Interviewer: Let's set out both proteins. The target is a winged helix-turn-helix transcriptional regulator from Halobacteria, possibly one domain of it: MPGEAEDNGLSDEELDLYGYVSSSKRRVSVVTALKDNPMTPKQVAESADIRLNHVSNVLSELSDEALVTCINPHRKRGRVYRLTEVGDRVSKKVIQNE
The starting binder is a nanobody, numbered straight along its chain: QVQLVESGGGVVQPGRSLRLSCAASGSISSINAMGWYRQAPGKQRELVASIFLKGGFTNYADSVKGRFTISRDNSKNTMYLQMNSLKPEDTAVYYCYARTTVVDSYGRRTLYYYWGQGTQVTVSS

Backbone model:
């Protein structure tokens, strides 16, 4: 079904992204930290007890899959990240299955 | 503006193998993941396998784990599904997909999917 971008397949695609997040303890920790509030990478690092450079790498991975987004991208420092709508659904499923 | 063309389907006996190919063309630099769905007559489509282009993470449906292998040849922009030990329940139309992330002028990130036309796999004695 070429070119179609509808909600009909989102649950199947969430399963794929769920597997991606669940396969990495760091990805799980970062989405868990973001579940309730947007955070800077430093805040995520403190909340998840993960080194800052690892947090930055995980945020980049999650951004590439549209699971997180930066809400103030114009800033050079103090960038704040939040879960996207898809990221929120995936993170809830990840947290439920702990 | 990604085009996907599947090939390699056919009719085979149980226990045999097939290799599906999915060639991608067009605006392929934005693709983050590729994979395969299948749909049998009268059933909902289901994810079979996926591969994340960054990092190489792979997913498989439980029903195909250990029998199917997804891989990618970056030089040809082609994804493969090696299907071993085929069973009658693997009979379906197999669709490849590619997922992209679209970033708008406000920095909002959304997912966009491209689909192939499908290739029939029939496993029958």
């Amino acid at each position: 079904m070429p070119g179609e971008a509808e909600d009909n397949g989102l649950s199947d695609e969430e399963l794929d992204l769920y597997g991606y997040v669940s396969s990495s303890k760091r990805r799980v920790s970062v989405v868990t930290a973001l579940k309730d509030n947007p955070m800077t990478p430093k805040q995520v690092a403190e909340s998840a007890d993960i080194r800052l450079n690892h947090v930055s790498n995980v945020l980049s991975e999650l951004s590439d899959e549209a699971l997180v987004t930066c809400i103030n991208p114009h800033r050079k420092r103090g960038r704040v990240y939040r879960l996207t709508e898809v990221g929120d659904r995936v993170s809830k499923k990840v947290i439920q299955n702990e | 503006q990604v085009q996907l063309v599947e090939s390699g389907g056919g009719v085979v006996q149980p226990g045999r193998s097939l290799r599906l190919s999915c060639a991608a063309s067009g605006s392929i630099s934005s693709i983050n993941a590729m994979g395969w769905y299948r749909q049998a007559p009268g059933k909902q489509r289901e994810l079979v396998a996926s591969i994340f282009l960054k990092g190489g993470f792979t997913n498989y449906a439980d029903s195909v784990k250990g029998r199917f292998t997804i891989s990618r040849d970056n030089s040809k922009n082609t994804m493969y599904l090696q299907m071993n030990s085929l069973k009658p329940e693997d009979t379906a139309v197999y669709y490849c997909y590619a997922r992209t992330t679209v970033v708008d002028s406000y920095g909002r990130r959304t997912l966009y999917y491209y689909w192939g036309q499908g290739t029939q796999v029939t496993v029958s004695s």
Where on the target does it sit?

Designer: Mostly on two helical stretches. One offers the acidic residues Asp12, Glu13 and Asp16 beside Leu17, Gly19, Tyr20 and Ser23; the other ends in Ser63, Asp64 and Glu65, with Ala66 in the loop after it. On the binder, Phe52 and Phe57 in CDR2 cover the first stretch, while Lys54 in CDR2 and Arg99 in CDR3 pair with acids. Nobody has measured binding here: the structures and the effects of every change come from a structure prediction model.

Interviewer: Round one changes three CDR3 residues: Arg99 to Ile, Leu111 to Val and Tyr112 to Phe. Do they impair binding to the target?

Designer: Yes, binding is predicted to be badly impaired, so the working design stays as it is. Arg99 forms salt bridges with the target's Asp16 and Glu65 and lies against Leu17; Leu111 touches Ala66 and Val86. Tyr112 has no steady contact. The variant gets no reliable placement, but uncharged Ile cannot replace Arg99's salt bridges, which probably matters.

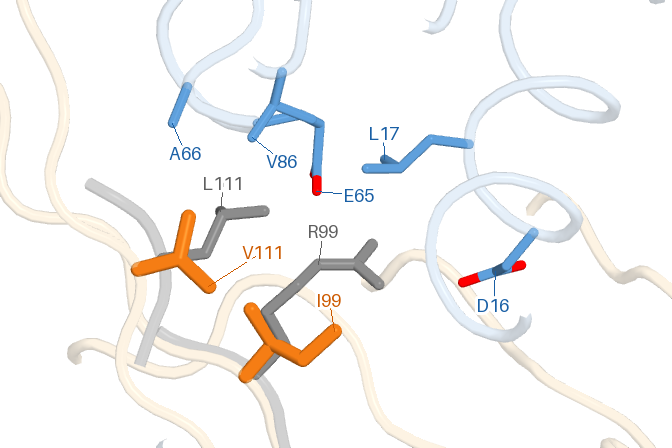
Arg99 to Ile and Leu111 to Val near the target's Asp16, Leu17, Glu65, Ala66 and Val86, with old side chains gray, new ones orange and target residues blue. Each close-up shows one of several predicted models, with close polar atoms joined by dashes; the discussion ignores those that don't recur across predictions.

Interviewer: Next come Asn32 to Tyr in CDR1, Ser50 to Asn in CDR2 and Tyr112 to Asn in CDR3. Would this variant be preferred over the working design?

Designer: No, the working design is predicted to bind far better and is kept. Asn32 hydrogen-bonds to the backbone of the target's Asp64, and Ser50 only grazes Asp16. The model finds no dependable pose for the variant, so the contacts don't say which change is to blame. Tyr32's extra bulk may be a poor fit.

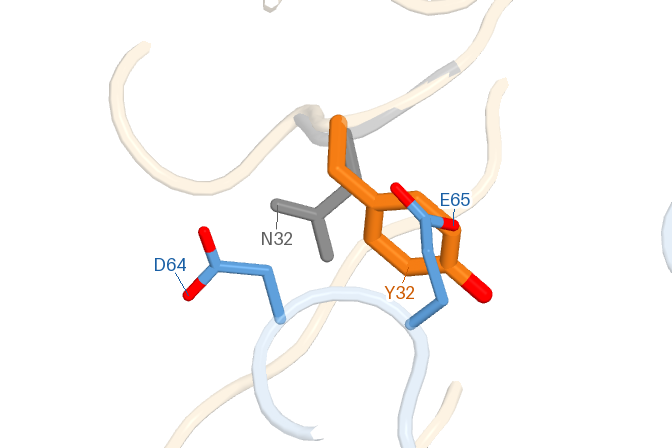
Asn32 to Tyr beside the target's Asp64 and Glu65, the variant laid onto the earlier pose.

Interviewer: Round three pairs Asn32 to Ile with Arg108 to Lys in CDR3. How does it stack up against the working design?

Designer: Roughly level by prediction, so neither change is carried forward. Ile32 loses the hydrogen bond to Asp64's backbone but rests against Glu65, and Ser50 now contacts Asp16. Residue 108 has no steady target contact as Arg or as Lys. The new contacts perhaps offset the lost bond.

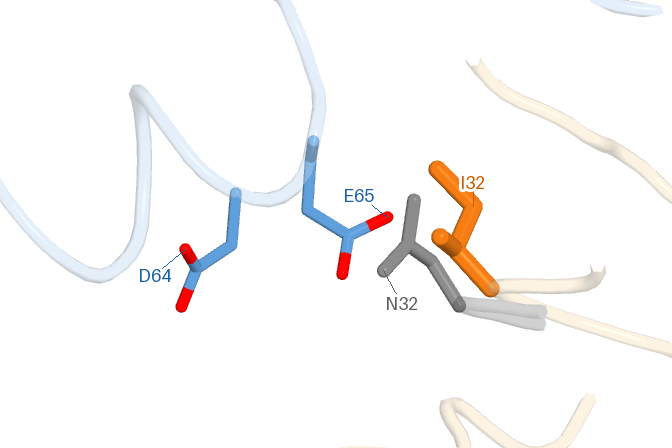
Asn32 to Ile beside the target's Asp64 and Glu65.

Interviewer: Now Asn59 to Arg in CDR2, with Leu111 to Tyr in CDR3. Is binding diminished?

Designer: Yes, it is predicted to be diminished, and the working design stands. Asn59 had only slight contact with Asp16 and Gly19; Arg59 makes a salt bridge with Asp12. Leu111 gives up Ala66 and Val86, and Tyr111 hydrogen-bonds to Glu13 instead. The whole binder has shifted, so these gains come in a different pose, and they apparently don't repay what is lost.

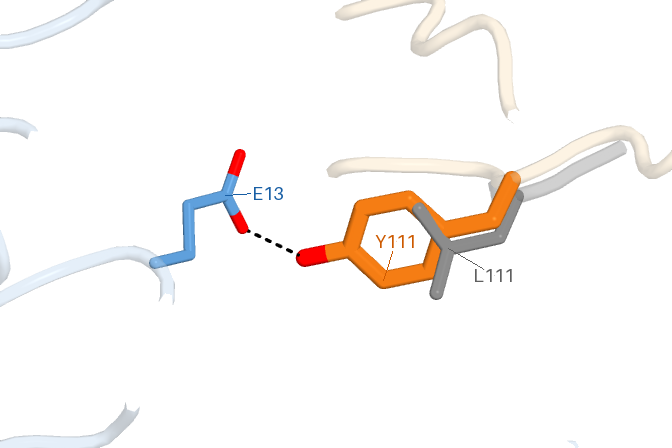
Leu111 to Tyr near the target's Glu13, the old binder laid onto the new pose.

Interviewer: Round five has Phe52 to Ala in CDR2 and Arg108 to Asn in CDR3. Is that a stronger binder than the working design?

Designer: No, it is predicted to be much weaker, and it is dropped. Phe52 lies across Asp16, Leu17, Tyr20 and Glu65, whereas Arg108 touches nothing steadily. No trustworthy pose emerges for the variant. Ala is far smaller than Phe, so lost nonpolar contact is a likely cause, though the two changes aren't separated.

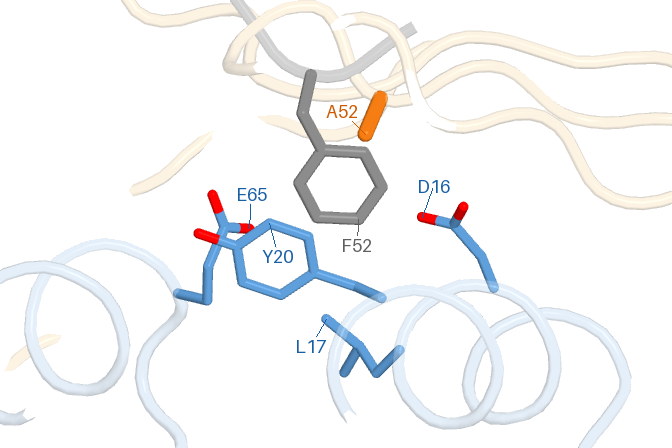
Phe52 to Ala near the target's Asp16, Leu17, Tyr20 and Glu65.

Interviewer: Then two CDR3 changes, Tyr97 to Trp and Leu111 to Tyr. Do they impair binding?

Designer: Yes, severely, according to the prediction, so the working design is unchanged. Tyr97 hydrogen-bonds to Asp16, and Leu111 sits against Ala66 and Val86. The variant's placement is too uncertain to read. Both new side chains are large, and crowding is one possible reason.

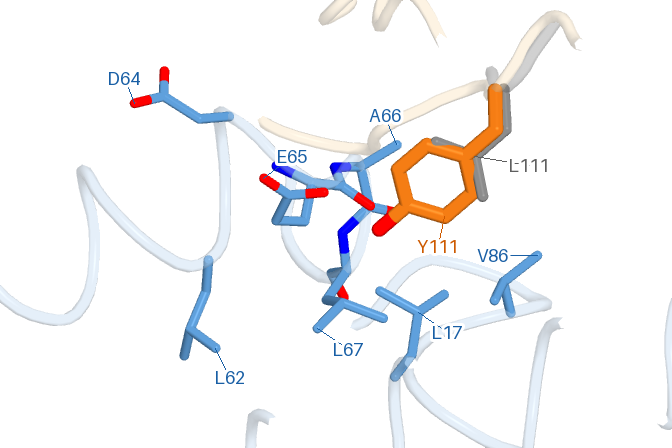
Leu111 to Tyr, laid onto the earlier pose, near the target's Leu17, Leu62, Asp64, Glu65, Ala66, Leu67 and Val86.

Interviewer: Round seven combines Phe52 to Ser with Leu111 to Ile. Would it be preferred over the working design?

Designer: No, the working design is predicted to be much the better binder. Phe52 again gives up its place over Leu17 and Tyr20, this time to a small polar residue, while Leu111 to Ile keeps a nonpolar side chain. The pose is unresolved, but losing the aromatic ring looks the likelier problem.

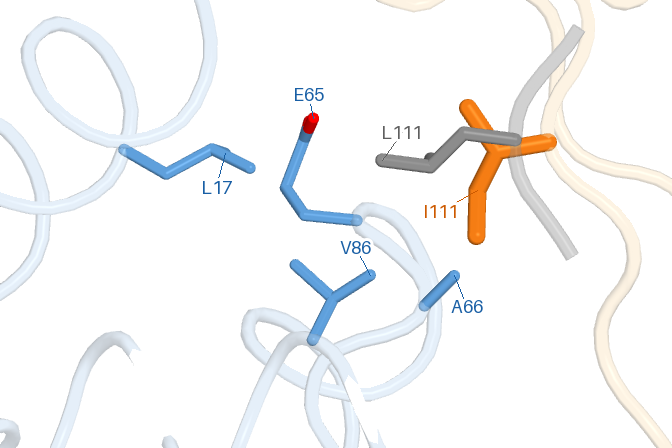
Leu111 to Ile, laid onto the earlier pose, near the target's Leu17, Glu65, Ala66 and Val86.

Interviewer: Next, Phe57 to Leu in CDR2, with Gly107 to Phe and Tyr113 to Phe in CDR3. How does that stack up?

Designer: Far behind the working design, by prediction, so nothing is kept. Phe57 covers Gly19, Tyr20 and Ser23; Gly107 lightly touches Thr69; Tyr113 rests on Glu13. The model can't place the variant securely, so no single change can be blamed. Leu57 does lack the aromatic ring that faces Tyr20.

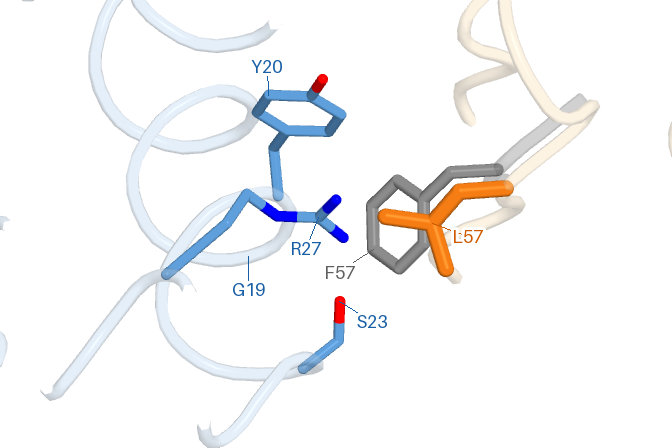
Phe57 to Leu near the target's Gly19, Tyr20, Ser23 and Arg27.

Interviewer: Round nine makes Asn32 to Phe, Ser50 to Glu and Phe57 to Trp. Is binding diminished?

Designer: Yes, greatly, as modelled, and the working design holds. Ser50 lies near Asp16, so Glu50 puts a negative charge beside another, and repulsion is a plausible cause. Asn32 and Phe57 also change, however, and without a dependable pose their shares stay unknown.

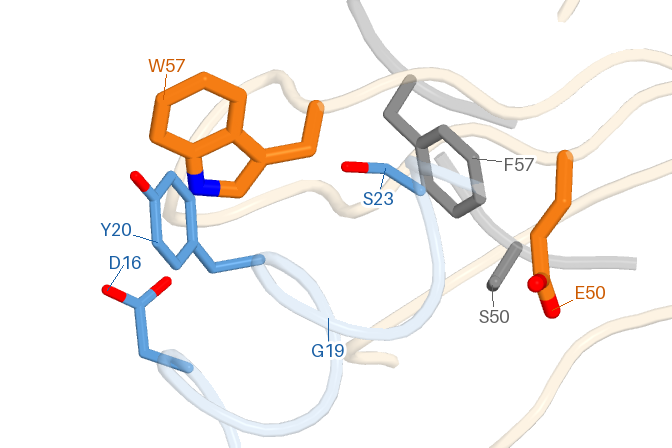
Phe57 to Trp and Ser50 to Glu near the target's Asp16, Gly19, Tyr20 and Ser23.

Interviewer: Now Asn32 to Thr with Phe57 to Tyr. Is this a stronger binder than the working design?

Designer: Yes, it is predicted to be stronger, and both changes are carried forward. Thr32 hydrogen-bonds to Glu65 and touches Asp64. Tyr57 keeps Phe57's contacts with Gly19, Tyr20 and Ser23 and adds a hydrogen bond to Gly19's backbone. Lys54 also gains a bond to Ser60, though Tyr97 loses Asp16. Added polar contacts without lost aromatic cover may explain the gain, but the pair isn't separated.

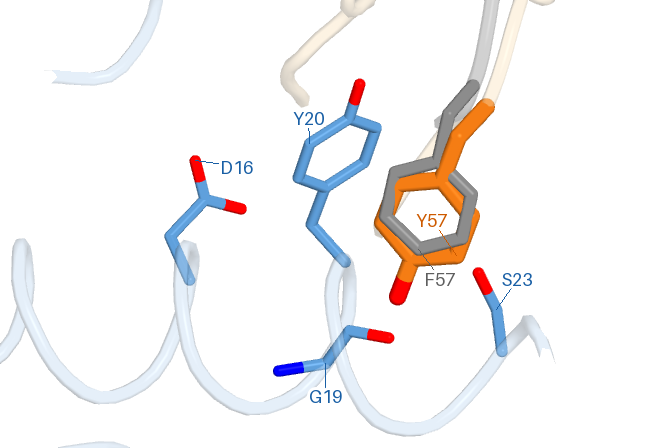
Phe57 to Tyr near the target's Asp16, Gly19, Tyr20 and Ser23.

Interviewer: On that new working design, round eleven tries Phe52 to Ile, Arg108 to Asn and Leu111 to Pro. Do they impair binding?

Designer: No, binding is predicted to be left intact, but with no gain the working design stays. Ile52 keeps Tyr20 and Glu65 but loses Asp16 and Leu17. Asn108 hydrogen-bonds to Arg82, and Pro111 touches Ala66 and Val86. Ile is still nonpolar, so it may preserve enough contact.

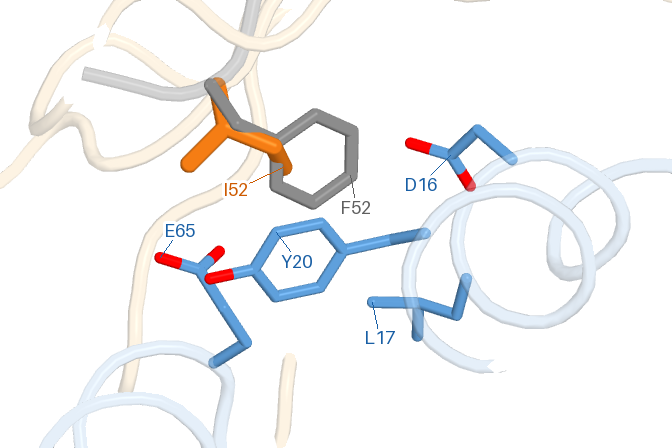
Phe52 to Ile near the target's Asp16, Leu17, Tyr20 and Glu65.

Interviewer: Next are Tyr57 to Leu, Thr101 to Ile and Thr110 to Trp, the last two in CDR3. Would this variant be preferred?

Designer: No, the working design is predicted to bind far better. Tyr57 and Thr101 each hydrogen-bond to target backbone, at Gly19 and Asp64, and neither Leu nor Ile can do that through its side chain. That is a reasonable suspicion only, as the variant has no reliable pose and Trp110 adds bulk near Ala66.

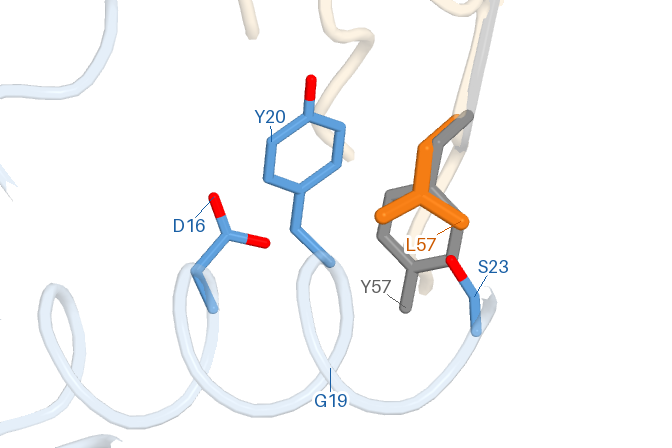
Tyr57 to Leu, laid onto the earlier pose, near the target's Asp16, Gly19, Tyr20 and Ser23.

Interviewer: Round thirteen has Thr32 to Asn, Phe52 to Gly and Arg108 to Asp. How does it stack up?

Designer: Far behind, by prediction, so it is set aside. Here the pose is readable. Asn32 still hydrogen-bonds to Glu65, and Asp108 touches nothing steadily, but Gly52 has no side chain and loses all of Phe52's contacts. Ser50 and Leu47 also let go of Asp16. The empty spot at 52 is the likeliest weakness, despite a new salt bridge from Arg45 to Asp12.

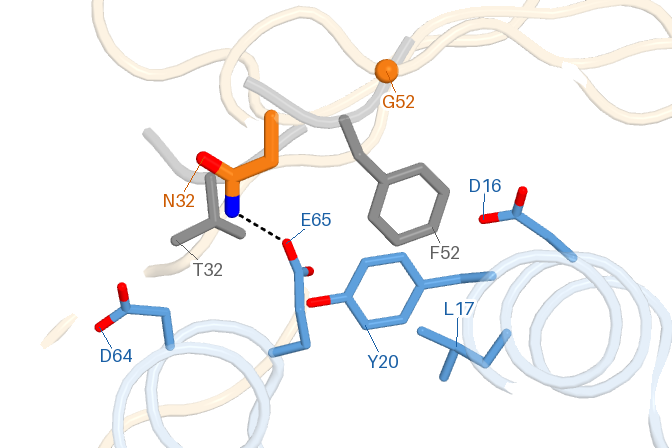
Phe52 to Gly and Thr32 to Asn near the target's Asp16, Leu17, Tyr20, Asp64 and Glu65.

Interviewer: Now Tyr57 to Phe and Asn59 to Ala, both in CDR2. Is binding diminished?

Designer: Yes, it is predicted to be diminished, and the working design remains. Phe57 still covers Gly19, Tyr20 and Ser23 but loses the bond to Gly19's backbone. Ala59 loses Asn59's hydrogen bond to Asp16. Both changes remove polar groups, which probably costs something, though the shares can't be divided.

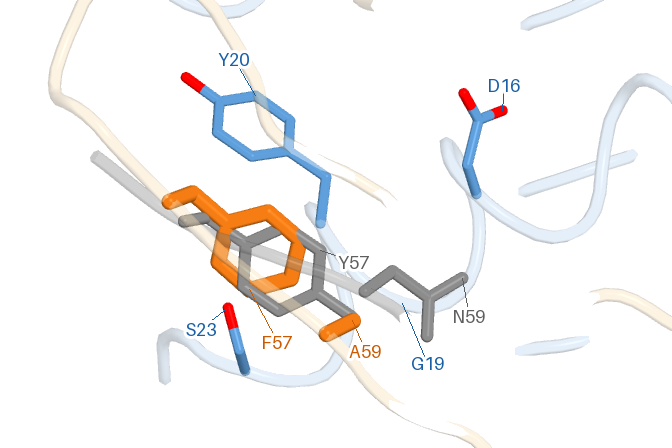
Tyr57 to Phe and Asn59 to Ala near the target's Asp16, Gly19, Tyr20 and Ser23.

Interviewer: Round fifteen makes Thr32 to Asn, Phe52 to Ile and Tyr113 to Ser. Is it a stronger binder?

Designer: No, it is predicted to be much weaker, and none of it is kept. Ile52 was tolerated in round eleven, so it alone is an unlikely explanation. Tyr113 rests on Glu13, and Ser is much smaller, but without a dependable pose the cause stays open.

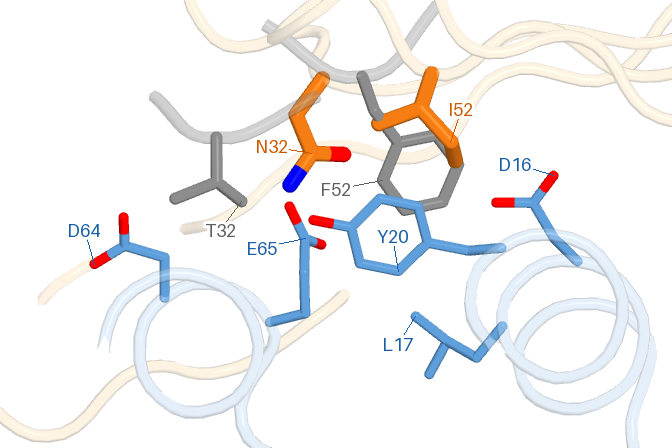
Phe52 to Ile and Thr32 to Asn near the target's Asp16, Leu17, Tyr20, Asp64 and Glu65.

Interviewer: Then Lys54 to Arg in CDR2, with Arg108 to Asn and Leu111 to Pro in CDR3. Do they impair binding?

Designer: No, they are predicted to improve it, and all three are carried forward. Arg54 keeps Lys54's salt bridge with Asp64 and its hydrogen bond to Ser60, and now lies against Ser60 as well as Glu61. Asn108 and Pro111 make only slight contacts. Arg99 regains Leu17 but loses its salt bridge with Asp16. Keeping the positive charge among these acids fits the gain, though the three changes aren't separated.

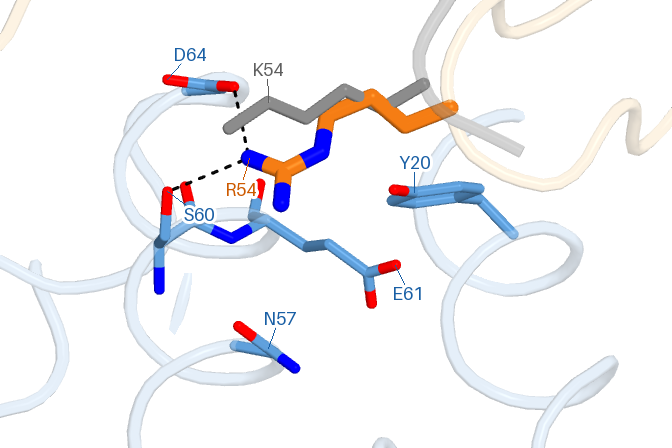
Lys54 to Arg near the target's Tyr20, Asn57, Ser60, Glu61 and Asp64.

Interviewer: That is the last round. Which design finishes best?

Designer: This one, predicted to be better than the start, with Thr32, Arg54, Tyr57, Asn108 and Pro111: QVQLVESGGGVVQPGRSLRLSCAASGSISSITAMGWYRQAPGKQRELVASIFLRGGYTNYADSVKGRFTISRDNSKNTMYLQMNSLKPEDTAVYYCYARTTVVDSYGNRTPYYYWGQGTQVTVSS

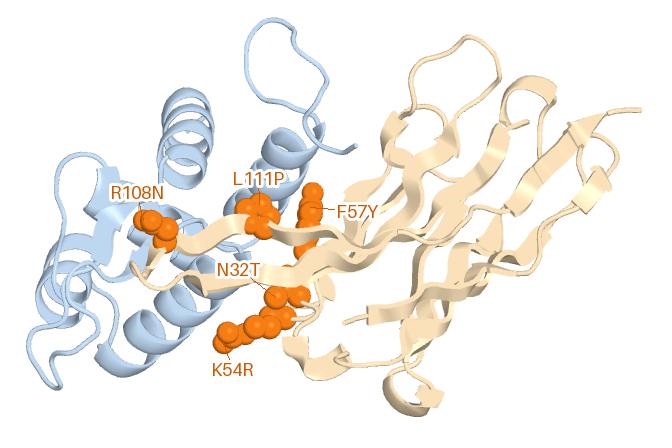
The whole final complex, target pale blue and binder pale orange, with the side chains that differ from the start as orange spheres.

Interviewer: So what does this target want from a binder?

Designer: The predictions favor positive charge facing its acids: Arg54 toward Asp64, and Arg99 toward Glu13 and Glu65. They favor a sizeable nonpolar residue at 52, over Leu17 and Tyr20. Phe is the safest choice; Ile holds level once and fails once in other company, while every variant with Ala, Ser or Gly there falls far behind. At 57, Tyr combines aromatic cover with polar reach; the variants with Leu or Trp do badly. Small, polar Thr suits 32, next to Asp64 and Glu65, while the variants with Tyr or Phe there fail.

Polar contacts from Ser50 and Asn59 to Asp16, and from Thr101 to Asp64's backbone, look worth keeping, as does Tyr113 against Glu13. Position 108 seems permissive, and Pro is acceptable at 111. What to avoid is added negative charge near Asp16, or an emptied position 52. Because every round mixes changes, these remain leanings, not proofs.